Mutational analysis of a nanobody designed against a YfcL family protein

The target is a YfcL family protein from Gammaproteobacteria.

Target sequence: MTLEQTEQIIDQFVANILANGSDDELFASGYLQGHLDLILKGSQQAQHSFEQFMQRMEQSLSDAYGKNELSQIDRKLVEHCWSELKVKIC

Starting nanobody (VHH), numbered sequentially: QVQLVESGGGSVQAGGSLRLSCAASGSISDIIFEGWYRQAPGKQRELVAAINNLGIIHYADFVKGRFTISRDNAKNTVYLQMNSLKPEDTAVYYCKALTRGASPGEPYASYWGQGTQVTVSS

Predicted structure:
């Protein structure tokens, strides 16, 4: 899968949540978008493979979870949202 | 609690422009997402544009560069600049805000404005 195809799938996933999602899904996808926008843009500029992009995303989220910015409940919402998106891009 | 008041709607000829405003008051520091939605008679409400607290913006496909969402944090107001308006854009436009709970574990809540009518004539 190319990073361009990945970006298109991410955009569709977020658009659906914005149109049809629950309040919890809106929160989780918004948080996830912060990481996705930064990491995808960096990987496109660096001409990374899809696998490199995925590794950077997992590291970025892991680093954020380690800073305890999210409550346990909010972290579970973000983890669930990320797992749903991964089904669509992997 | 958050209160949203839309303004700036009205009637305009096709090709014209309008600027919608959504002023937020109350517990506004809890807002993590704001968006514009619209509903035409007999149709379901649909997303127009959204902006989150990180400044990330999304537009519906039908916008095609005609509309711009922006936020003025000093005024706690989100704008929708609508250019090149078409009769198909005729609808009631609603502002939505999503807030986080004040304490960990509190559910997220959304709030809607009362809507502002936009009418575009041929």
């Amino acid at each position: 899968m190319t990073l361009e195809q990945t970006e298109q799938i991410i955009d569709q996933f977020v658009a659906n949540i914005l149109a049809n999602g629950s309040d919890d899904e809106l929160f989780a996808s918004g948080y996830l978008q912060g990481h996705l926008d930064l990491i995808l843009k960096g990987s496109q500029q660096a001409q990374h493979s899809f696998e490199q992009f995925m590794q950077r995303m997992e590291q970025s989220l892991s680093d954020a979870y380690g800073k305890n910015e999210l409550s346990q409940i909010d972290r579970k919402l973000v983890e669930h949202c990320w797992s749903e998106l991964k089904v669509k891009i992997c | 609690q958050v209160q949203l008041v839309e303004s700036g709607g009205g009637s305009v000829q096709a090709g014209g422009s309008l600027r919608l405003s959504c002023a937020a008051s109350g517990s506004i520091s809890d807002i993590i997402f704001e968006g514009w939605y619209r509903q035409a008679p007999g149709k379901q409400r649909e997303l127009v544009a959204a902006i989150n607290n990180l400044g990330i913006i999304h537009y519906a496909d039908f916008v095609k560069g005609r509309f711009t969402i922006s936020r003025d944090n000093a005024k706690n107001t989100v704008y929708l600049q609508m250019n090149s308006l078409k009769p198909e854009d005729t609808a009631v436009y609603y502002c939505k805000a999503l807030t986080r709970g004040a304490s960990p574990g509190e559910p997220y809540a959304s709030y809607w404005g009362q809507g502002t009518q936009v009418t575009v004539s041929s």

All structures and effects on binding described here, however reasonable they seem, are computed and not measured.

(1) L98R, in CDR3, is expected to hurt binding severely relative to the starting design, which serves as the template until a candidate improves on it. Binder L98 rests against target D23, L26 and F27, whereas the arginine candidate has no reliable modelled pose. Despite the acidic D23 nearby, a charged group probably fits poorly against the nonpolar L26 and F27. The template keeps leucine.

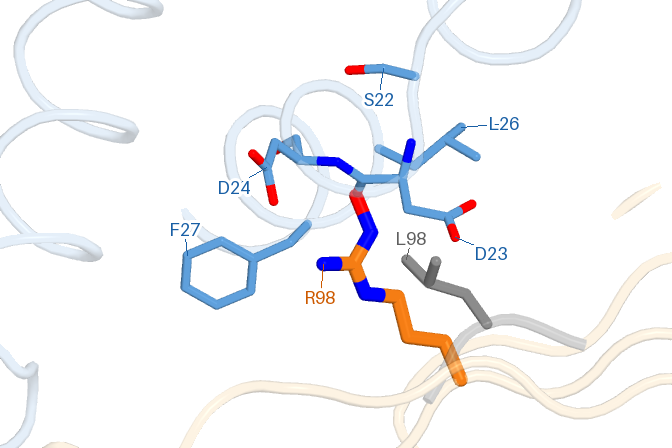
L98R near target D23, D24, L26 and F27, with the old side chain in gray, the new one in orange and target residues in blue. Throughout, dashed lines are the polar contacts of just the one model drawn; the text follows the consensus of the predictions, so the two can differ.

(2) L98I, at the same position, is expected to hurt, and is not retained. Isoleucine still meets target D23 and L26 but loses the contact that leucine makes with F27. Because the two side chains match in size and are both hydrophobic, shape is the likely cause: isoleucine branches closer to the backbone.

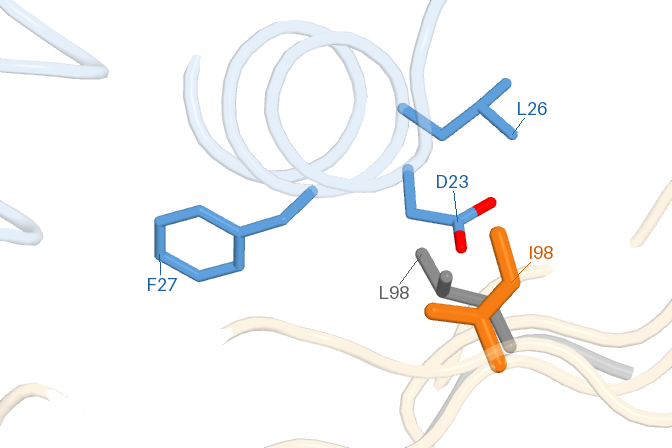
L98I with target D23, L26 and F27.

(3) The CDR2 mutation H58I is expected to hurt greatly. In the template, H58 lies against A15 and L18 on a target helix; with isoleucine, the nanobody cannot be placed with confidence. Although these target residues are nonpolar, the flat ring or polar atoms of histidine may supply something a branched aliphatic group cannot. H58 stays.

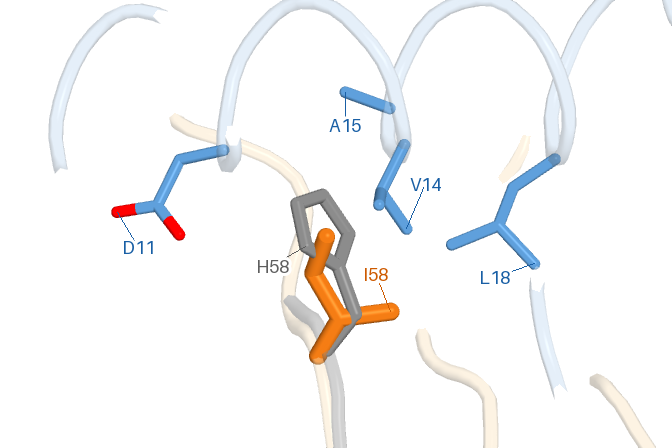
H58I, with the candidate laid onto the template's pose, near target D11, V14, A15 and L18.

(4) With A109D in CDR3, the change is expected to hurt binding substantially. Binder A109 only grazes target D23, yet its replacement leaves no dependable model of the complex. A plausible reason is repulsion between the new carboxylate and D23, so even a marginal position may restrict charge. Alanine is kept.

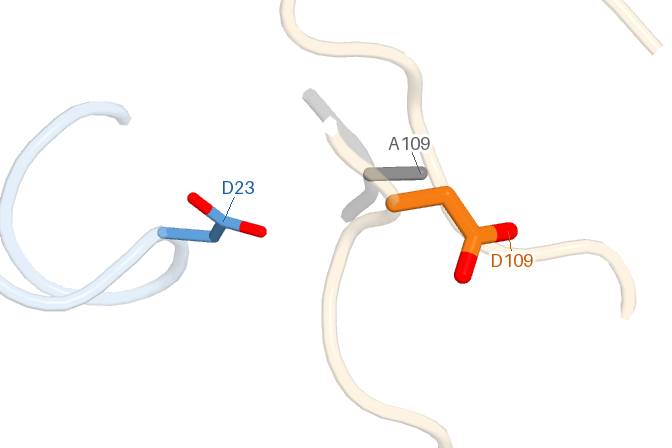
A109D beside target D23.

(5) I56M, in CDR2, is expected to make little difference. Binder I56 touches target Q33, and the longer methionine extends this contact to G34 and D37. The wider contact brings no predicted benefit, perhaps because a nonpolar side chain offers little to the polar groups of Q33 and D37. The template is unchanged.

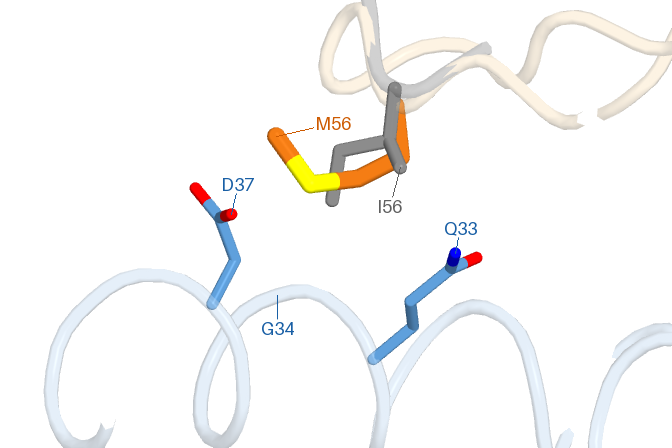
I56M with target Q33, G34 and D37.

(6) This candidate carries Y108E in CDR3, which is expected to hurt badly. Binder Y108 packs against target D23, F27 and D74 and hydrogen-bonds to D74, while the glutamate version yields no trustworthy pose. The mutation removes an aromatic ring and brings negative charge toward aspartates, and either effect could contribute. Tyrosine remains.

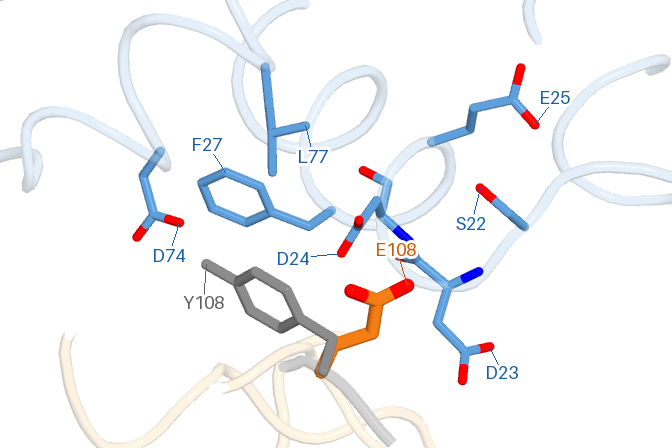
Y108E, with the candidate laid onto the template's pose, among target D23, D24, F27, D74 and L77.

(7) L98Q, in CDR3, is expected to hurt by a wide margin and is discarded. The template's leucine sits against target D23, L26 and F27, but with glutamine the placement of the binder becomes uncertain. Since neutral glutamine fares much like arginine, the difficulty is probably polarity in general, and not charge alone, beside L26 and F27.

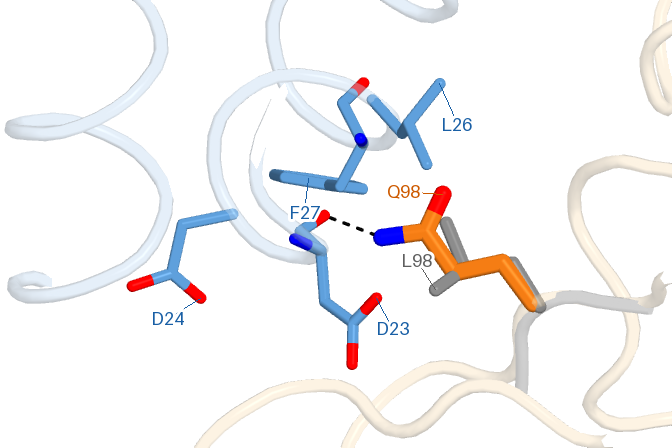
L98Q near target D23, D24, L26 and F27.

(8) The CDR3 mutation G105L is expected to hurt. Binder G105 brushes target S71 and I73, whereas leucine finds no consistent partner and the pose moves. Binder N52 and L54 gain contact with target Q33, and binder H58 with A19. However, binder Y37 and L47 lose their hold on target L18, and Y108 loses its hydrogen bond to target D74. Glycine, which is kept, may permit a loop shape that leucine disfavors.

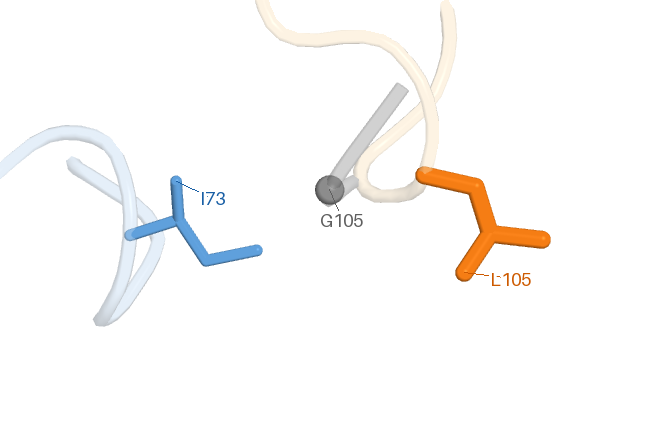
G105L with target I73.

(9) P107R, also in CDR3, is expected to help. Proline has no persistent contact with the target, while arginine forms a salt bridge with target D24 and lies against I73. Elsewhere, binder H58 gains contact with target D11, and binder I32 loses contact with F27. The benefit probably comes from a long, positive side chain reaching an acidic patch. This candidate becomes the template.

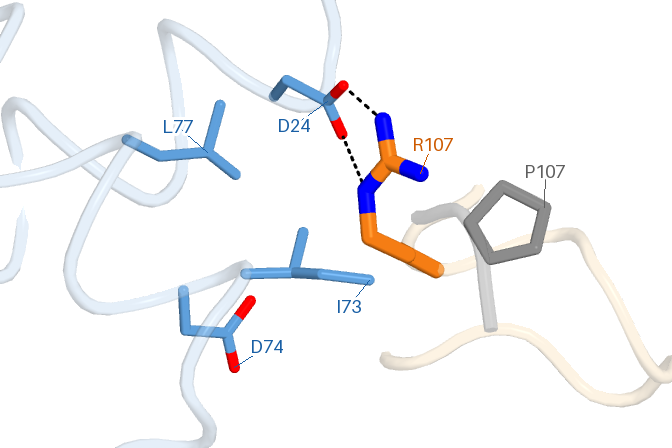
P107R among target D24, I73, D74 and L77.

(10) In CDR2, I56R is expected to help binding. Arginine preserves the contact of isoleucine with target Q33 and adds salt bridges to D11 and D37. The pose shifts: binder I32 regains target F27, binder N52 and L54 engage Q33, and binder Y37, L47 and A50 lose their contacts with L18. As methionine made little difference here, charge pairing is a likelier explanation than length alone. I56R joins P107R in the template.

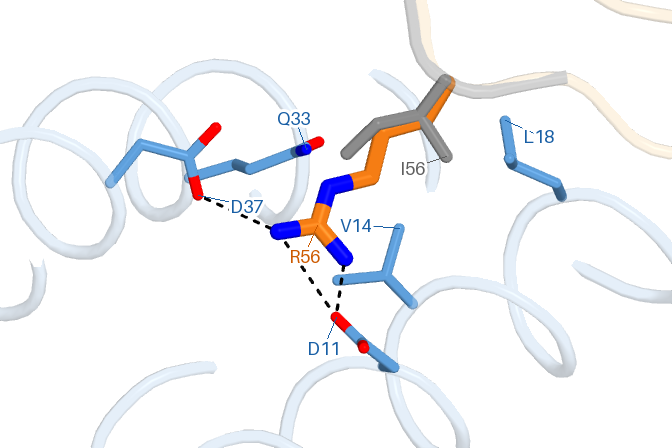
I56R, with the previous binder laid onto the new pose, near target D11, L18, Q33 and D37.

(11) This candidate introduces L98M in CDR3, a mutation expected to help. In the current template, L98 reaches only target D23 and L26; methionine holds these and recovers F27. Binder L47 and A50 return to target L18, and binder N52 gains a hydrogen bond to D37, although binder L54 and R56 no longer pack against Q33, nor H58 against A19. Unbranched and flexible, methionine may fit this patch better than leucine or isoleucine while avoiding the polarity of glutamine and arginine. L98M is carried forward.

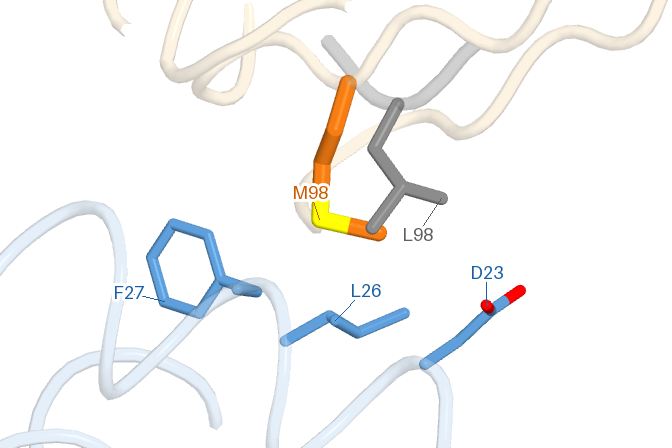
L98M with target D23, L26 and F27.

(12) A50P, in CDR2, is expected to hurt. Proline touches target L18 as alanine does, so the losses lie elsewhere: the hydrogen bond from binder N52 to target D37, the packing of binder R56 against D37, and that of binder H58 against A15. Proline restricts the backbone and lacks an amide hydrogen, which may distort the strand leading into this loop. The template retains A50.

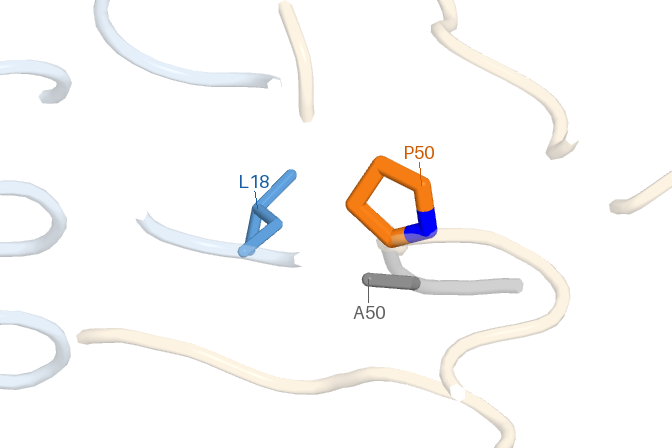
A50P beside target L18.

(13) The CDR2 mutation R56T is expected to hurt considerably. In the present template, R56 forms salt bridges with target E7, D11 and D37; threonine instead touches L18 and hydrogen-bonds to Q33. Among other rearrangements, binder L47 and A50 lose contact with target L18. A short, neutral side chain cannot span the acidic cluster, which supports the inference that reach and positive charge matter together. R56 is kept.

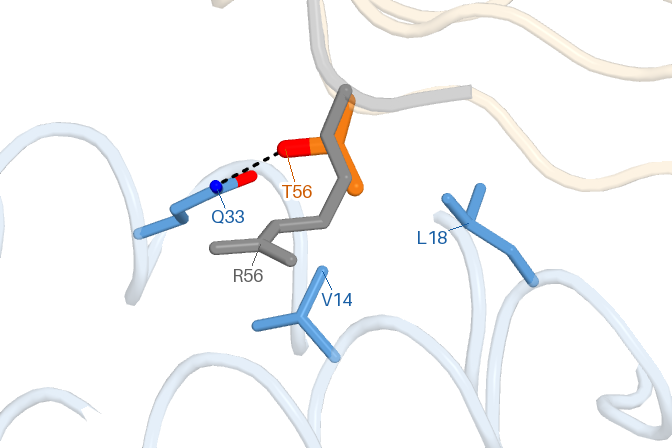
R56T, with the previous binder laid onto the new pose, near target V14, L18 and Q33.

(14) In CDR3, Y108P is expected to hurt sharply and is not adopted. Binder Y108 now packs against target D23, D24 and F27, hydrogen-bonds to the side chain and backbone of D24, and bonds through its own backbone to D74. Proline touches F27 and D74 but makes none of these hydrogen bonds, and binder R107 stops packing against target I73 and D74. Together with Y108E, this suggests that the site favors a large ring able to hydrogen-bond.

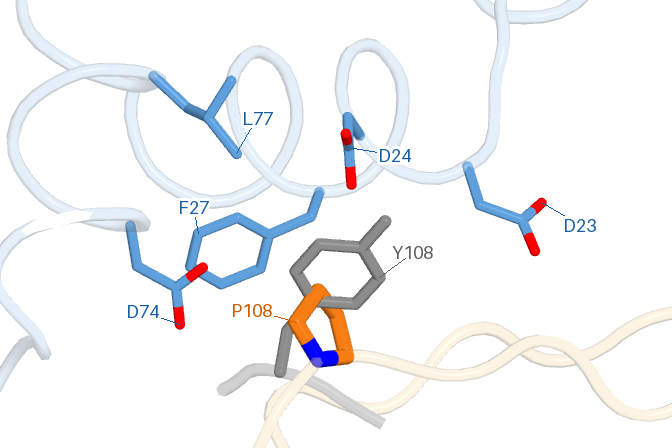
Y108P among target D23, D24, F27, D74 and L77.

(15) K96R, at the base of CDR3, is expected neither to help nor to hurt. Either side chain forms a salt bridge with target D23, so positive charge appears to serve equally well in both forms. Other changes seem to balance out: for example, binder H58 gains contacts with target D11 and Q33, while binder F33 loses L18. The template keeps lysine.

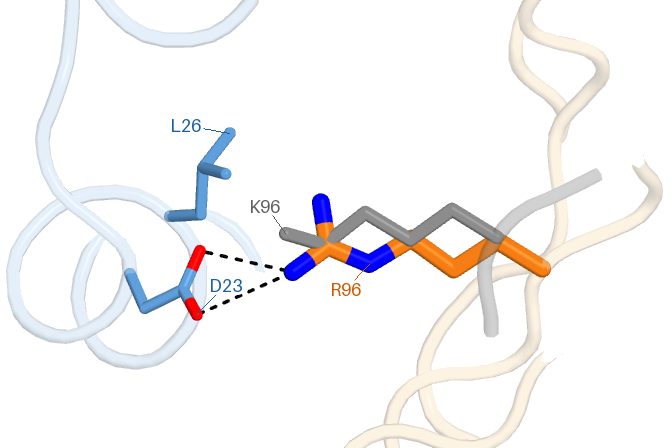
K96R with target D23 and L26.

(16) With N52S in CDR2, binding is expected to stay about the same. Binder N52 hydrogen-bonds to target Q33 and D37, which the shorter serine scarcely reaches. Meanwhile, binder H58 gains a hydrogen bond to the backbone of target D11, and binder Y108 packs against D74. Either these gains compensate or the asparagine's bonds contribute little. The mutation is not retained.

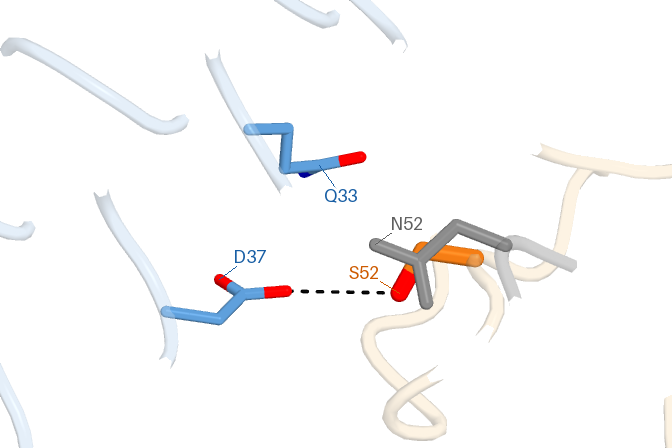
N52S near target Q33 and D37.

(17) The CDR3 mutation E106D is expected to have no appreciable effect. Glutamate and aspartate both make only glancing contact with target S71 and D74. Shortening a peripheral side chain while preserving its charge presumably changes little that the target encounters, and the template stays as it is.

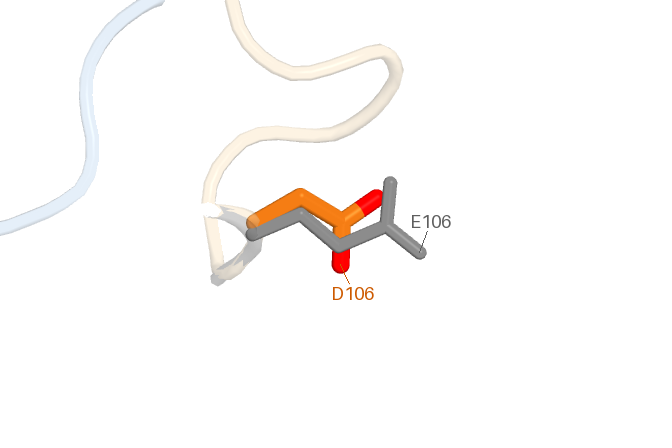
E106D, with no target residue close enough to be drawn.

(18) A50Y, in CDR2, is expected to hurt binding. Tyrosine maintains the contact of alanine with target L18 and adds a hydrogen bond to Q33. However, binder N52 loses its own bond to Q33, binder F33 leaves L18, and binder I32 leaves target G30. The bulky ring probably displaces its neighbors, so A50 is kept.

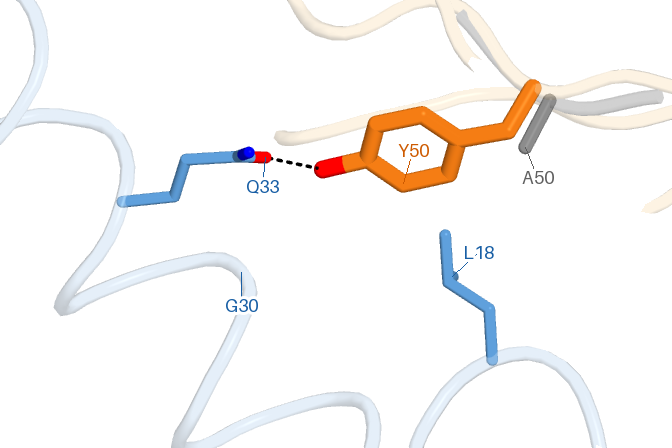
A50Y with target L18, G30 and Q33.

The best design overall is candidate 11, which combines I56R, L98M and P107R. It is predicted to bind far better than the starting nanobody, and its interface is modelled with confidence.

Final sequence: QVQLVESGGGSVQAGGSLRLSCAASGSISDIIFEGWYRQAPGKQRELVAAINNLGRIHYADFVKGRFTISRDNAKNTVYLQMNSLKPEDTAVYYCKAMTRGASPGERYASYWGQGTQVTVSS

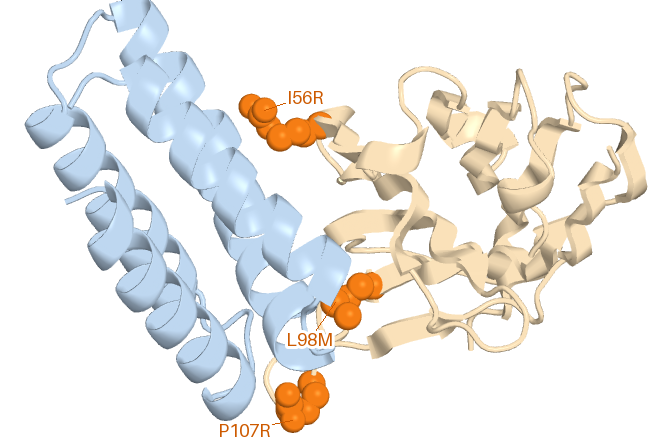
The whole final complex, with the target in pale blue, the binder in pale orange and the side chains that differ from the start as orange spheres.

Against this target, the predictions favor a binder that covers the nonpolar L18, L26 and F27 and presents long, positive side chains to the acidic residues around them. Binder R56 pairs with target E7, D11 and D37, and binder R107 with D24 and D74. Lysine or arginine at binder position 96 meets target D23. Binder R100 also pairs with target E69, although no mutation tests its contribution.

For packing, the predictions prefer a flexible, nonpolar methionine at binder position 98, against target L26 and F27. They favor tyrosine at binder position 108, where it combines packing with hydrogen bonds, and histidine over isoleucine at 58. Target L18 is also covered by binder F33, framework L47 and A50, with small alanine the best residue tried at 50. Binder positions 52 and 106 tolerate the conservative mutations examined.

The predictions disfavor polar or beta-branched residues at binder position 98, a short neutral residue in place of R56, and acidic residues at 108 or 109, near target D23. They also argue against proline at binder positions 50 and 108 and added bulk at 50 and 105, where the mutations cost contacts made by other binder residues.